# Nanobody design against a DUF5615 domain-containing protein

The target is a DUF5615 domain-containing protein from a Candidatus Woesearchaeota archaeon: MDTQVFFLLEYNLQPLQMLLRGFRCSCFLPTDQEIGLSNDAEDPDIIARVSQQKIDLGIDRIIITRDKSFTTHLGNNKIKVIILNDKTKKHLFYNMRMKSLAKEIVATAQNMLQKSQGEQAIALLNALNSINN

The starting nanobody, numbered sequentially along its chain: QVQLQESGGGLVQAGGSLRLSCAASGYTVSTNPTGWYRQAPGKEREFVAAIRADGSTRYADSVKGRFTISRDNAKNTVYLQMNSLKPEDTAVYYCAAVDLRRGGRFYWGQGTQVTVSS

Predicted structure:
């Protein structure tokens, strides 16, 4: 049975939300009602909320971020993270083939869920590869 | 369309008991997580108890041993049995349904007031 993929997007990745939903994935921002964080929430607050929903409800969300330093806050949390490596930083959403990136994110997430069931996992995804397609 | 109807709240003296019910339609309690949250005036909504999709249960530390969550799959209803009630349990209690087939979207009932007097 293919597991429904549940994402939490770092706030500045909002443009990916609808694309990931197009691949039948759940996809929320920290400020969405289902997550319930303020728009000034910090990385530890995001990690704590995702971890608490996993503990309380059994929902294993994968966090998507552009910030490699996000992982310094993980500690022993059993949280899954996909880090988008975007060397152009401010141009991710302007010059990217966003559908191709979303497809790669979904494939990476499905692999993480299969191979790292219930455990911490970190993947680095090179977003620049989508530009040349 | 998911609809949740809570019932069973009321006024009770400390040490007493209440049973809350959450009747669901458009949503299947046997295959999705269902939980109870509560909100006291001036406070954030907080987790109380959940029954997960696999049937396992989870309780907030403040209610362990006093509250029991259960479900009746034939009636599509989730219950919260609340024993040894304390004034600190006073809050509006909300049933929360998480529809895994709709991306983990949360649906909330209207809430039922529980008031525990000294």

All structures and binding outcomes here are computed predictions, not measurements.

## Trial 1: F106L

F106L ranks worse than the starting design, which remains the incumbent. Phe106, in the binder's CDR3, rests against the target's Glu34 and Leu57. Leucine is also hydrophobic but lacks the broad ring, and the model cannot place this variant reliably.

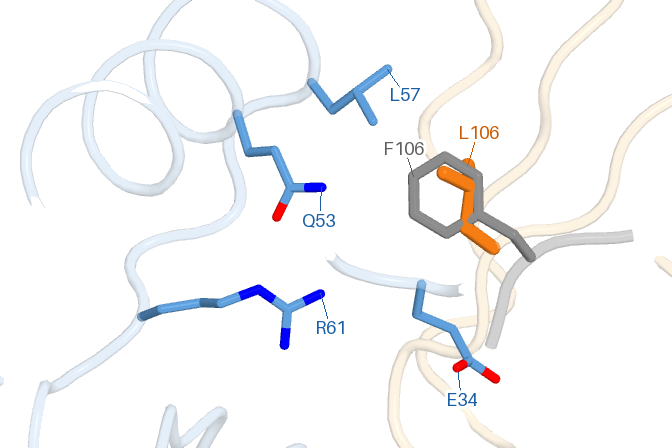
F106L near the target's Glu34, Gln53, Leu57 and Arg61, with the old side chain gray, the new one orange and target residues blue. Throughout, dashed lines are the polar contacts of just the one model drawn; only those that persist from model to model count as bonds in the text.

## Trial 2: R52F

R52F comes out behind in the prediction. Arg52, in CDR2, hydrogen-bonds to the backbone of the target's Ile55 and leans on Leu57. A phenyl ring cannot donate that bond, a plausible reason why no dependable complex emerges.

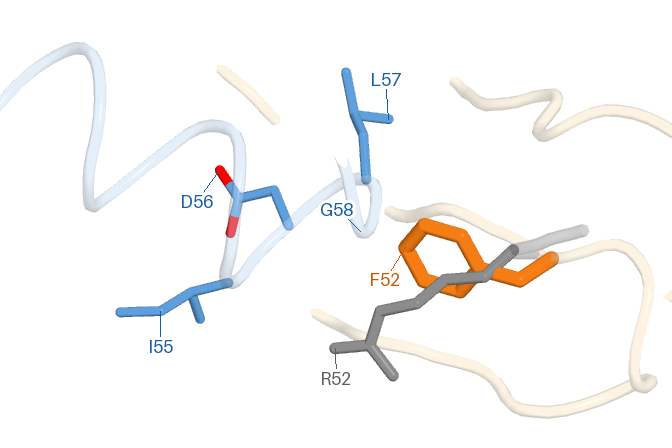
R52F laid onto the earlier design's pose, beside the target's Ile55, Asp56, Leu57 and Gly58.

## Trial 3: P33T/G104A

P33T/G104A is more likely to bind, by the model, and becomes the incumbent. In CDR1, Thr33 keeps proline's contact with the target's Leu57 and adds a hydrogen bond to its backbone. In CDR3, Gly104 only grazes the target, whereas alanine's methyl group meets Phe6 and Ile59. The binder's Gly103 also gains a backbone hydrogen bond to the target's Gln4. Either replacement could account for the gain.

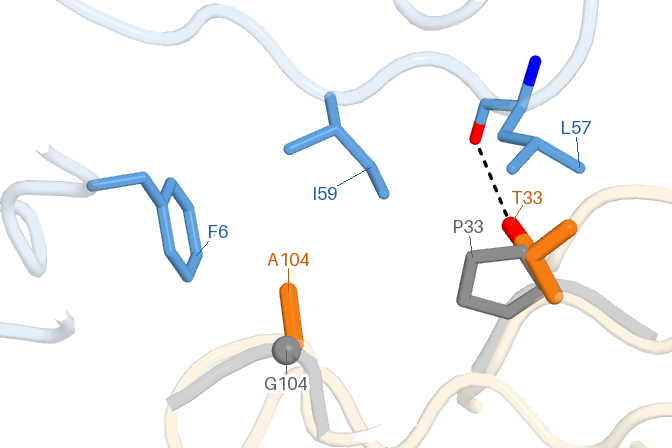
P33T and G104A with the target's Phe6, Leu57 and Ile59.

## Trial 4: F106T

F106T is predicted to be harmless but no better, so it is not kept. The ring's contacts with the target's Glu34 and Leu57 give way to a backbone hydrogen bond with Gln33, while the binder's Gly103 loses its bond to Gln4. Evidently the ring is not essential in this model.

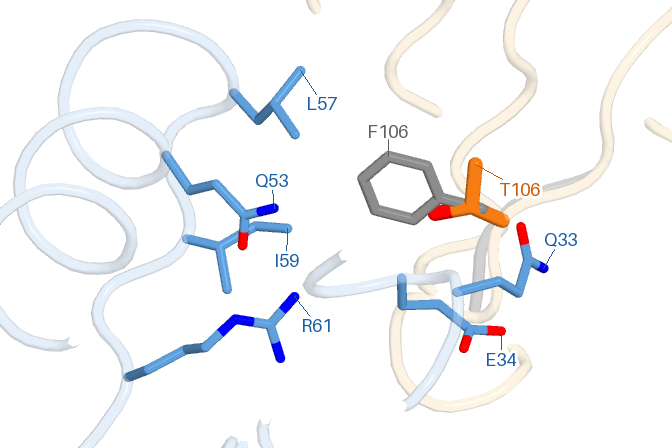
F106T among the target's Gln33, Glu34, Gln53, Leu57, Ile59 and Arg61.

## Trial 5: R58P/F106T

R58P/F106T ranks far worse, and its docking is uncertain. In the incumbent, CDR2's Arg58 lies against the target's Ile55 and Asp56 and forms a salt bridge with the latter. Proline cannot pair with that charge. Since F106T alone is tolerated, the loss may stem from R58P or from combining the two.

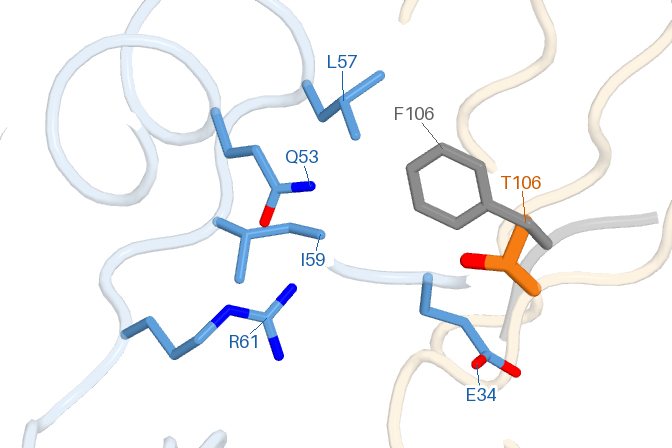
F106T near the target's Glu34, Gln53, Leu57, Ile59 and Arg61.

## Trial 6: T33P/R58N/A104G/F106L

The prediction puts T33P/R58N/A104G/F106L far behind, with no trustworthy binding geometry. This set undoes both gains in side-chain contact from trial 3, removes the charge facing the target's Asp56, and repeats the unfavorable leucine at binder position 106. The blame cannot be divided among them.

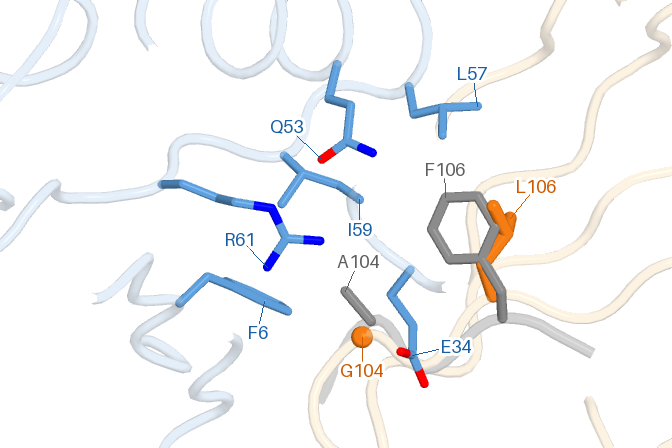
A104G and F106L with the target's Phe6, Glu34, Gln53, Leu57, Ile59 and Arg61.

## Trial 7: G103I

G103I is predicted to be harmful. The binder's Gly103 makes backbone hydrogen bonds with the target's Gln4 and Ser26. A bulky hydrophobic group may suit this polar spot poorly, though the modelled complex is too uncertain to show it.

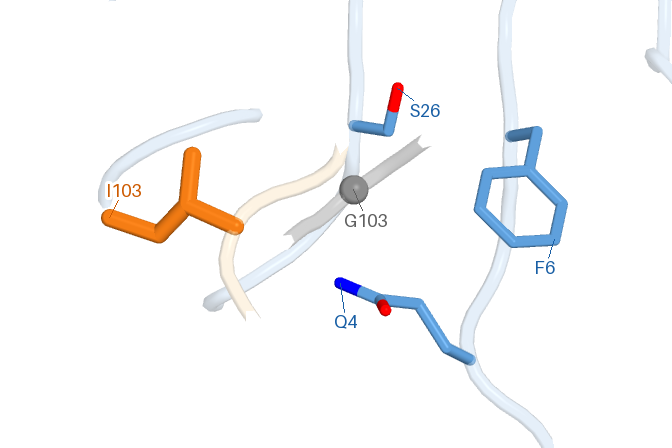
G103I laid onto the earlier design's pose, near the target's Gln4, Phe6 and Ser26.

## Trial 8: G103S/F106A

G103S/F106A is far less likely to bind, by the model. Serine adds a small polar group near the target's Gln4 and Ser26, while alanine removes the ring that meets Glu34 and Leu57. No reliable arrangement results, and neither replacement is tested alone.

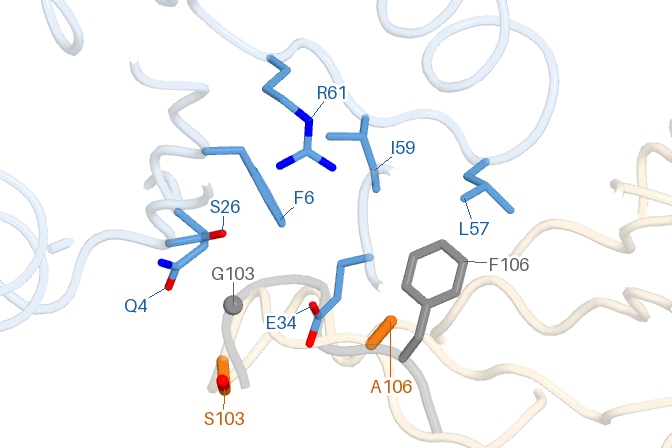
G103S and F106A with the target's Gln4, Phe6, Ser26, Glu34, Leu57, Ile59 and Arg61.

## Trial 9: G103T

G103T comes out ahead in the prediction and joins P33T/G104A in the incumbent. Thr103 retains the backbone bond to the target's Ser26, the bond to Gln4 passes to the binder's Arg102, and Ala104 loses touch with Ile59. These contacts do not clearly explain the gain. Threonine branches like isoleucine but is smaller and polar, which may fit this spot better.

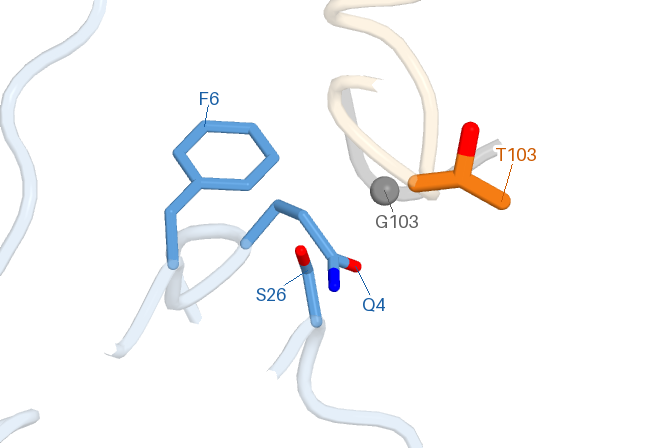
G103T beside the target's Gln4, Phe6 and Ser26.

## Trial 10: R58P

R58P ranks about level with the incumbent and is not adopted. Proline still touches the target's Asp56 but gives up the salt bridge and the Ile55 contact. Perhaps in compensation, the binder's Arg52 gains a hydrogen bond to the backbone of the target's Lys54 and a contact with its Gly58. In this background the salt bridge appears dispensable.

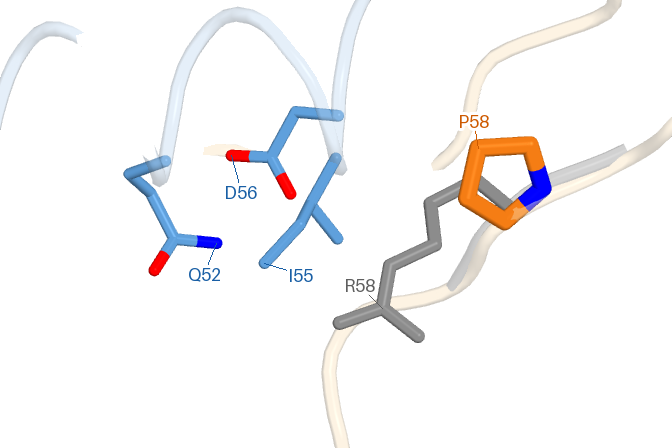
R58P with the target's Gln52, Ile55 and Asp56.

## Trial 11: R58P/L100V/A104G/F106T

R58P/L100V/A104G/F106T ranks better, and the whole set enters the incumbent. Pro58 sits against the target's Asp56. In CDR3, Leu100's contact with the target's Phe6 becomes a Val100 contact with Ile59, which the binder's Val98 releases. The restored Gly104 merely brushes Phe6 and its surroundings.

Thr106 trades the ring's packing against the target's Glu34, Leu57 and Ile59 for backbone hydrogen bonds with Gln33 and Glu34. The binder's framework Trp108 now also bonds to Gln33, and Arg52 gains packing with the target's Leu57 and Gly58. No single replacement can take the credit. R58P/F106T fares badly in trial 5, so its effect seems to depend on the surrounding sequence.

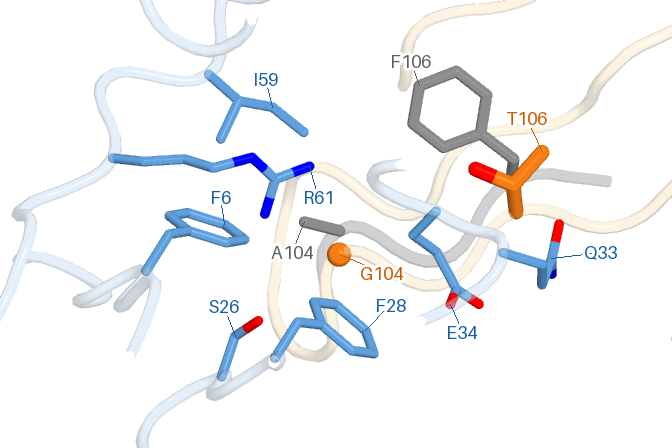
A104G and F106T with the target's Phe6, Ser26, Phe28, Gln33, Glu34, Ile59 and Arg61.

## Trial 12: D99T

D99T falls far behind in the prediction, leaving the binder's placement in doubt. The binder's Asp99 only skims the target's Phe6, so direct contacts do not explain the loss. It may instead help hold CDR3 in shape.

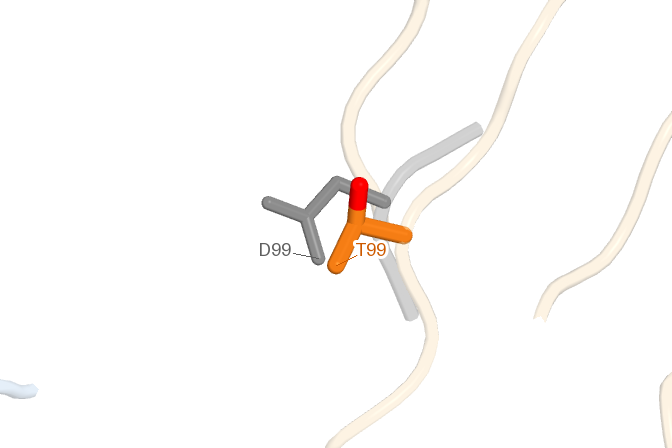
D99T laid onto the earlier design's pose, with no target residue close enough to be drawn.

## Trial 13: T103I/G104F

T103I/G104F is predicted to be very harmful, and no convincing complex forms. Isoleucine, already unfavorable in trial 7, replaces the threonine whose backbone bonds to the target's Ser26. Phenylalanine puts a ring where glycine lies close to the target's Phe6 and Phe28. Crowding is plausible, but either replacement could be responsible.

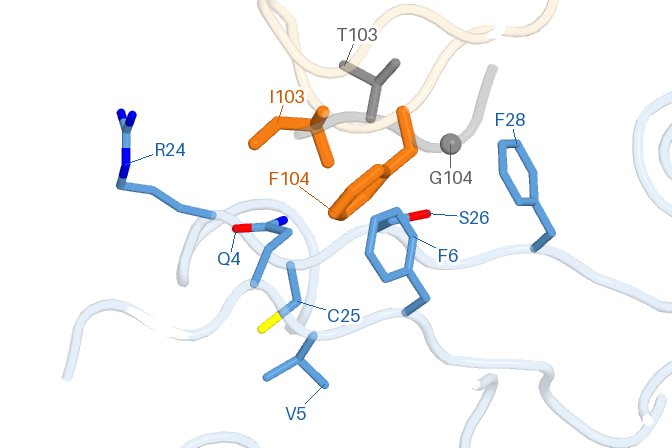
T103I and G104F laid onto the earlier design's pose, with the target's Gln4, Val5, Phe6, Arg24, Cys25, Ser26 and Phe28.

## Trial 14: R52K/G104L

R52K/G104L ranks far worse, without a dependable docking. Lysine keeps the charge but lacks the flat guanidinium group of arginine, the residue that bonds to the target's Ile55 backbone and lies against Leu57 and Gly58. Leucine again adds bulk at binder position 104. The two effects cannot be separated.

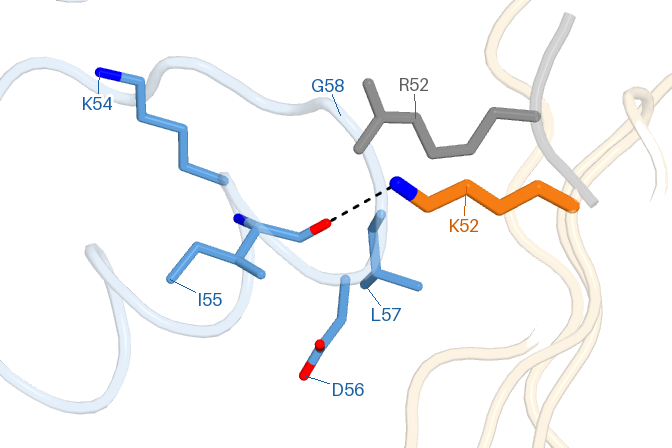
R52K near the target's Lys54, Ile55, Asp56, Leu57 and Gly58.

## Trial 15: R52L

By the model, R52L is much less likely to bind. Leucine preserves the contacts with the target's Leu57 and Gly58, but the hydrogen bond to Ile55 disappears, as does the bond between the binder's Trp108 and the target's Gln33. Together with R52F, this suggests that packing alone is not enough here.

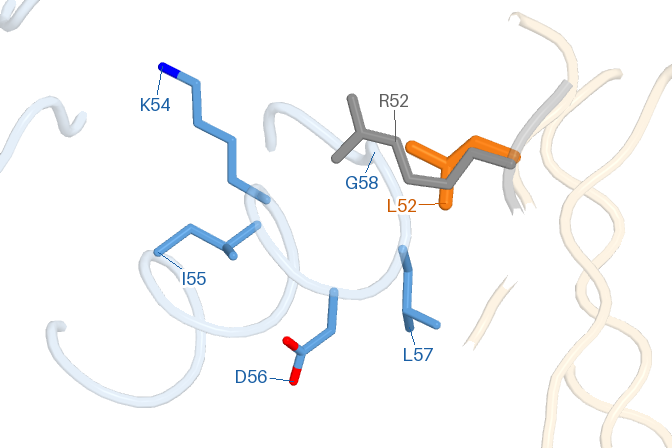
R52L beside the target's Lys54, Ile55, Asp56, Leu57 and Gly58.

## The final design

The best design overall comes from trial 11 and carries P33T/R58P/L100V/G103T/F106T. It ranks far better than the start, and its interface is predicted with confidence.

Its sequence: QVQLQESGGGLVQAGGSLRLSCAASGYTVSTNTTGWYRQAPGKEREFVAAIRADGSTPYADSVKGRFTISRDNAKNTVYLQMNSLKPEDTAVYYCAAVDVRRTGRTYWGQGTQVTVSS

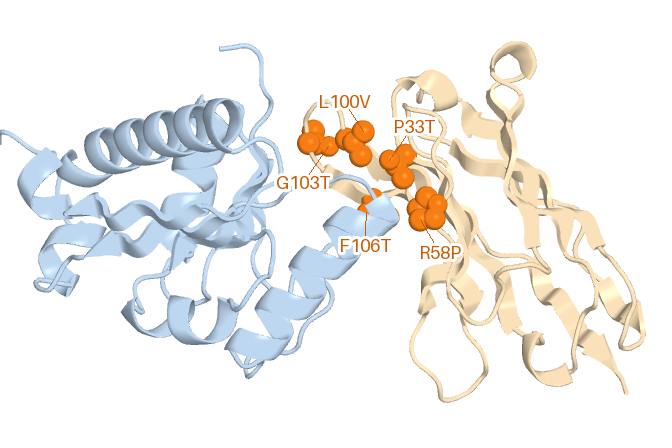
The whole final complex, with the target pale blue, the binder pale orange and side chains that differ from the start as orange spheres.

## What the target wants from a binder

Along the target's Ile55 to Ile59, the predictions favor backbone hydrogen bonds combined with close packing. Binder Arg52 bonds to Ile55, and every variant lacking it ranks worse. Thr33 both bonds to and touches Leu57. Hydrophobic Val98 and Val100 cover Leu57 and Ile59, while framework Phe47 and Pro58 meet Asp56, where a salt bridge is optional in some backgrounds.

Elsewhere the favored design relies on CDR3 backbone bonds: Arg102 to the target's Gln4, Thr103 to Ser26, and Thr106 to Gln33 and Glu34. Binder Trp108 also bonds to Gln33, and Arg105 rests against Phe28.

The predictions favor threonine at binder position 103, glycine or alanine at 104, and threonine or phenylalanine at 106. They disfavor hydrophobic substitutes for Arg52, threonine in place of Asp99, isoleucine at 103 and leucine at 106. Large side chains at 104 also look risky, although they appear only alongside other replacements.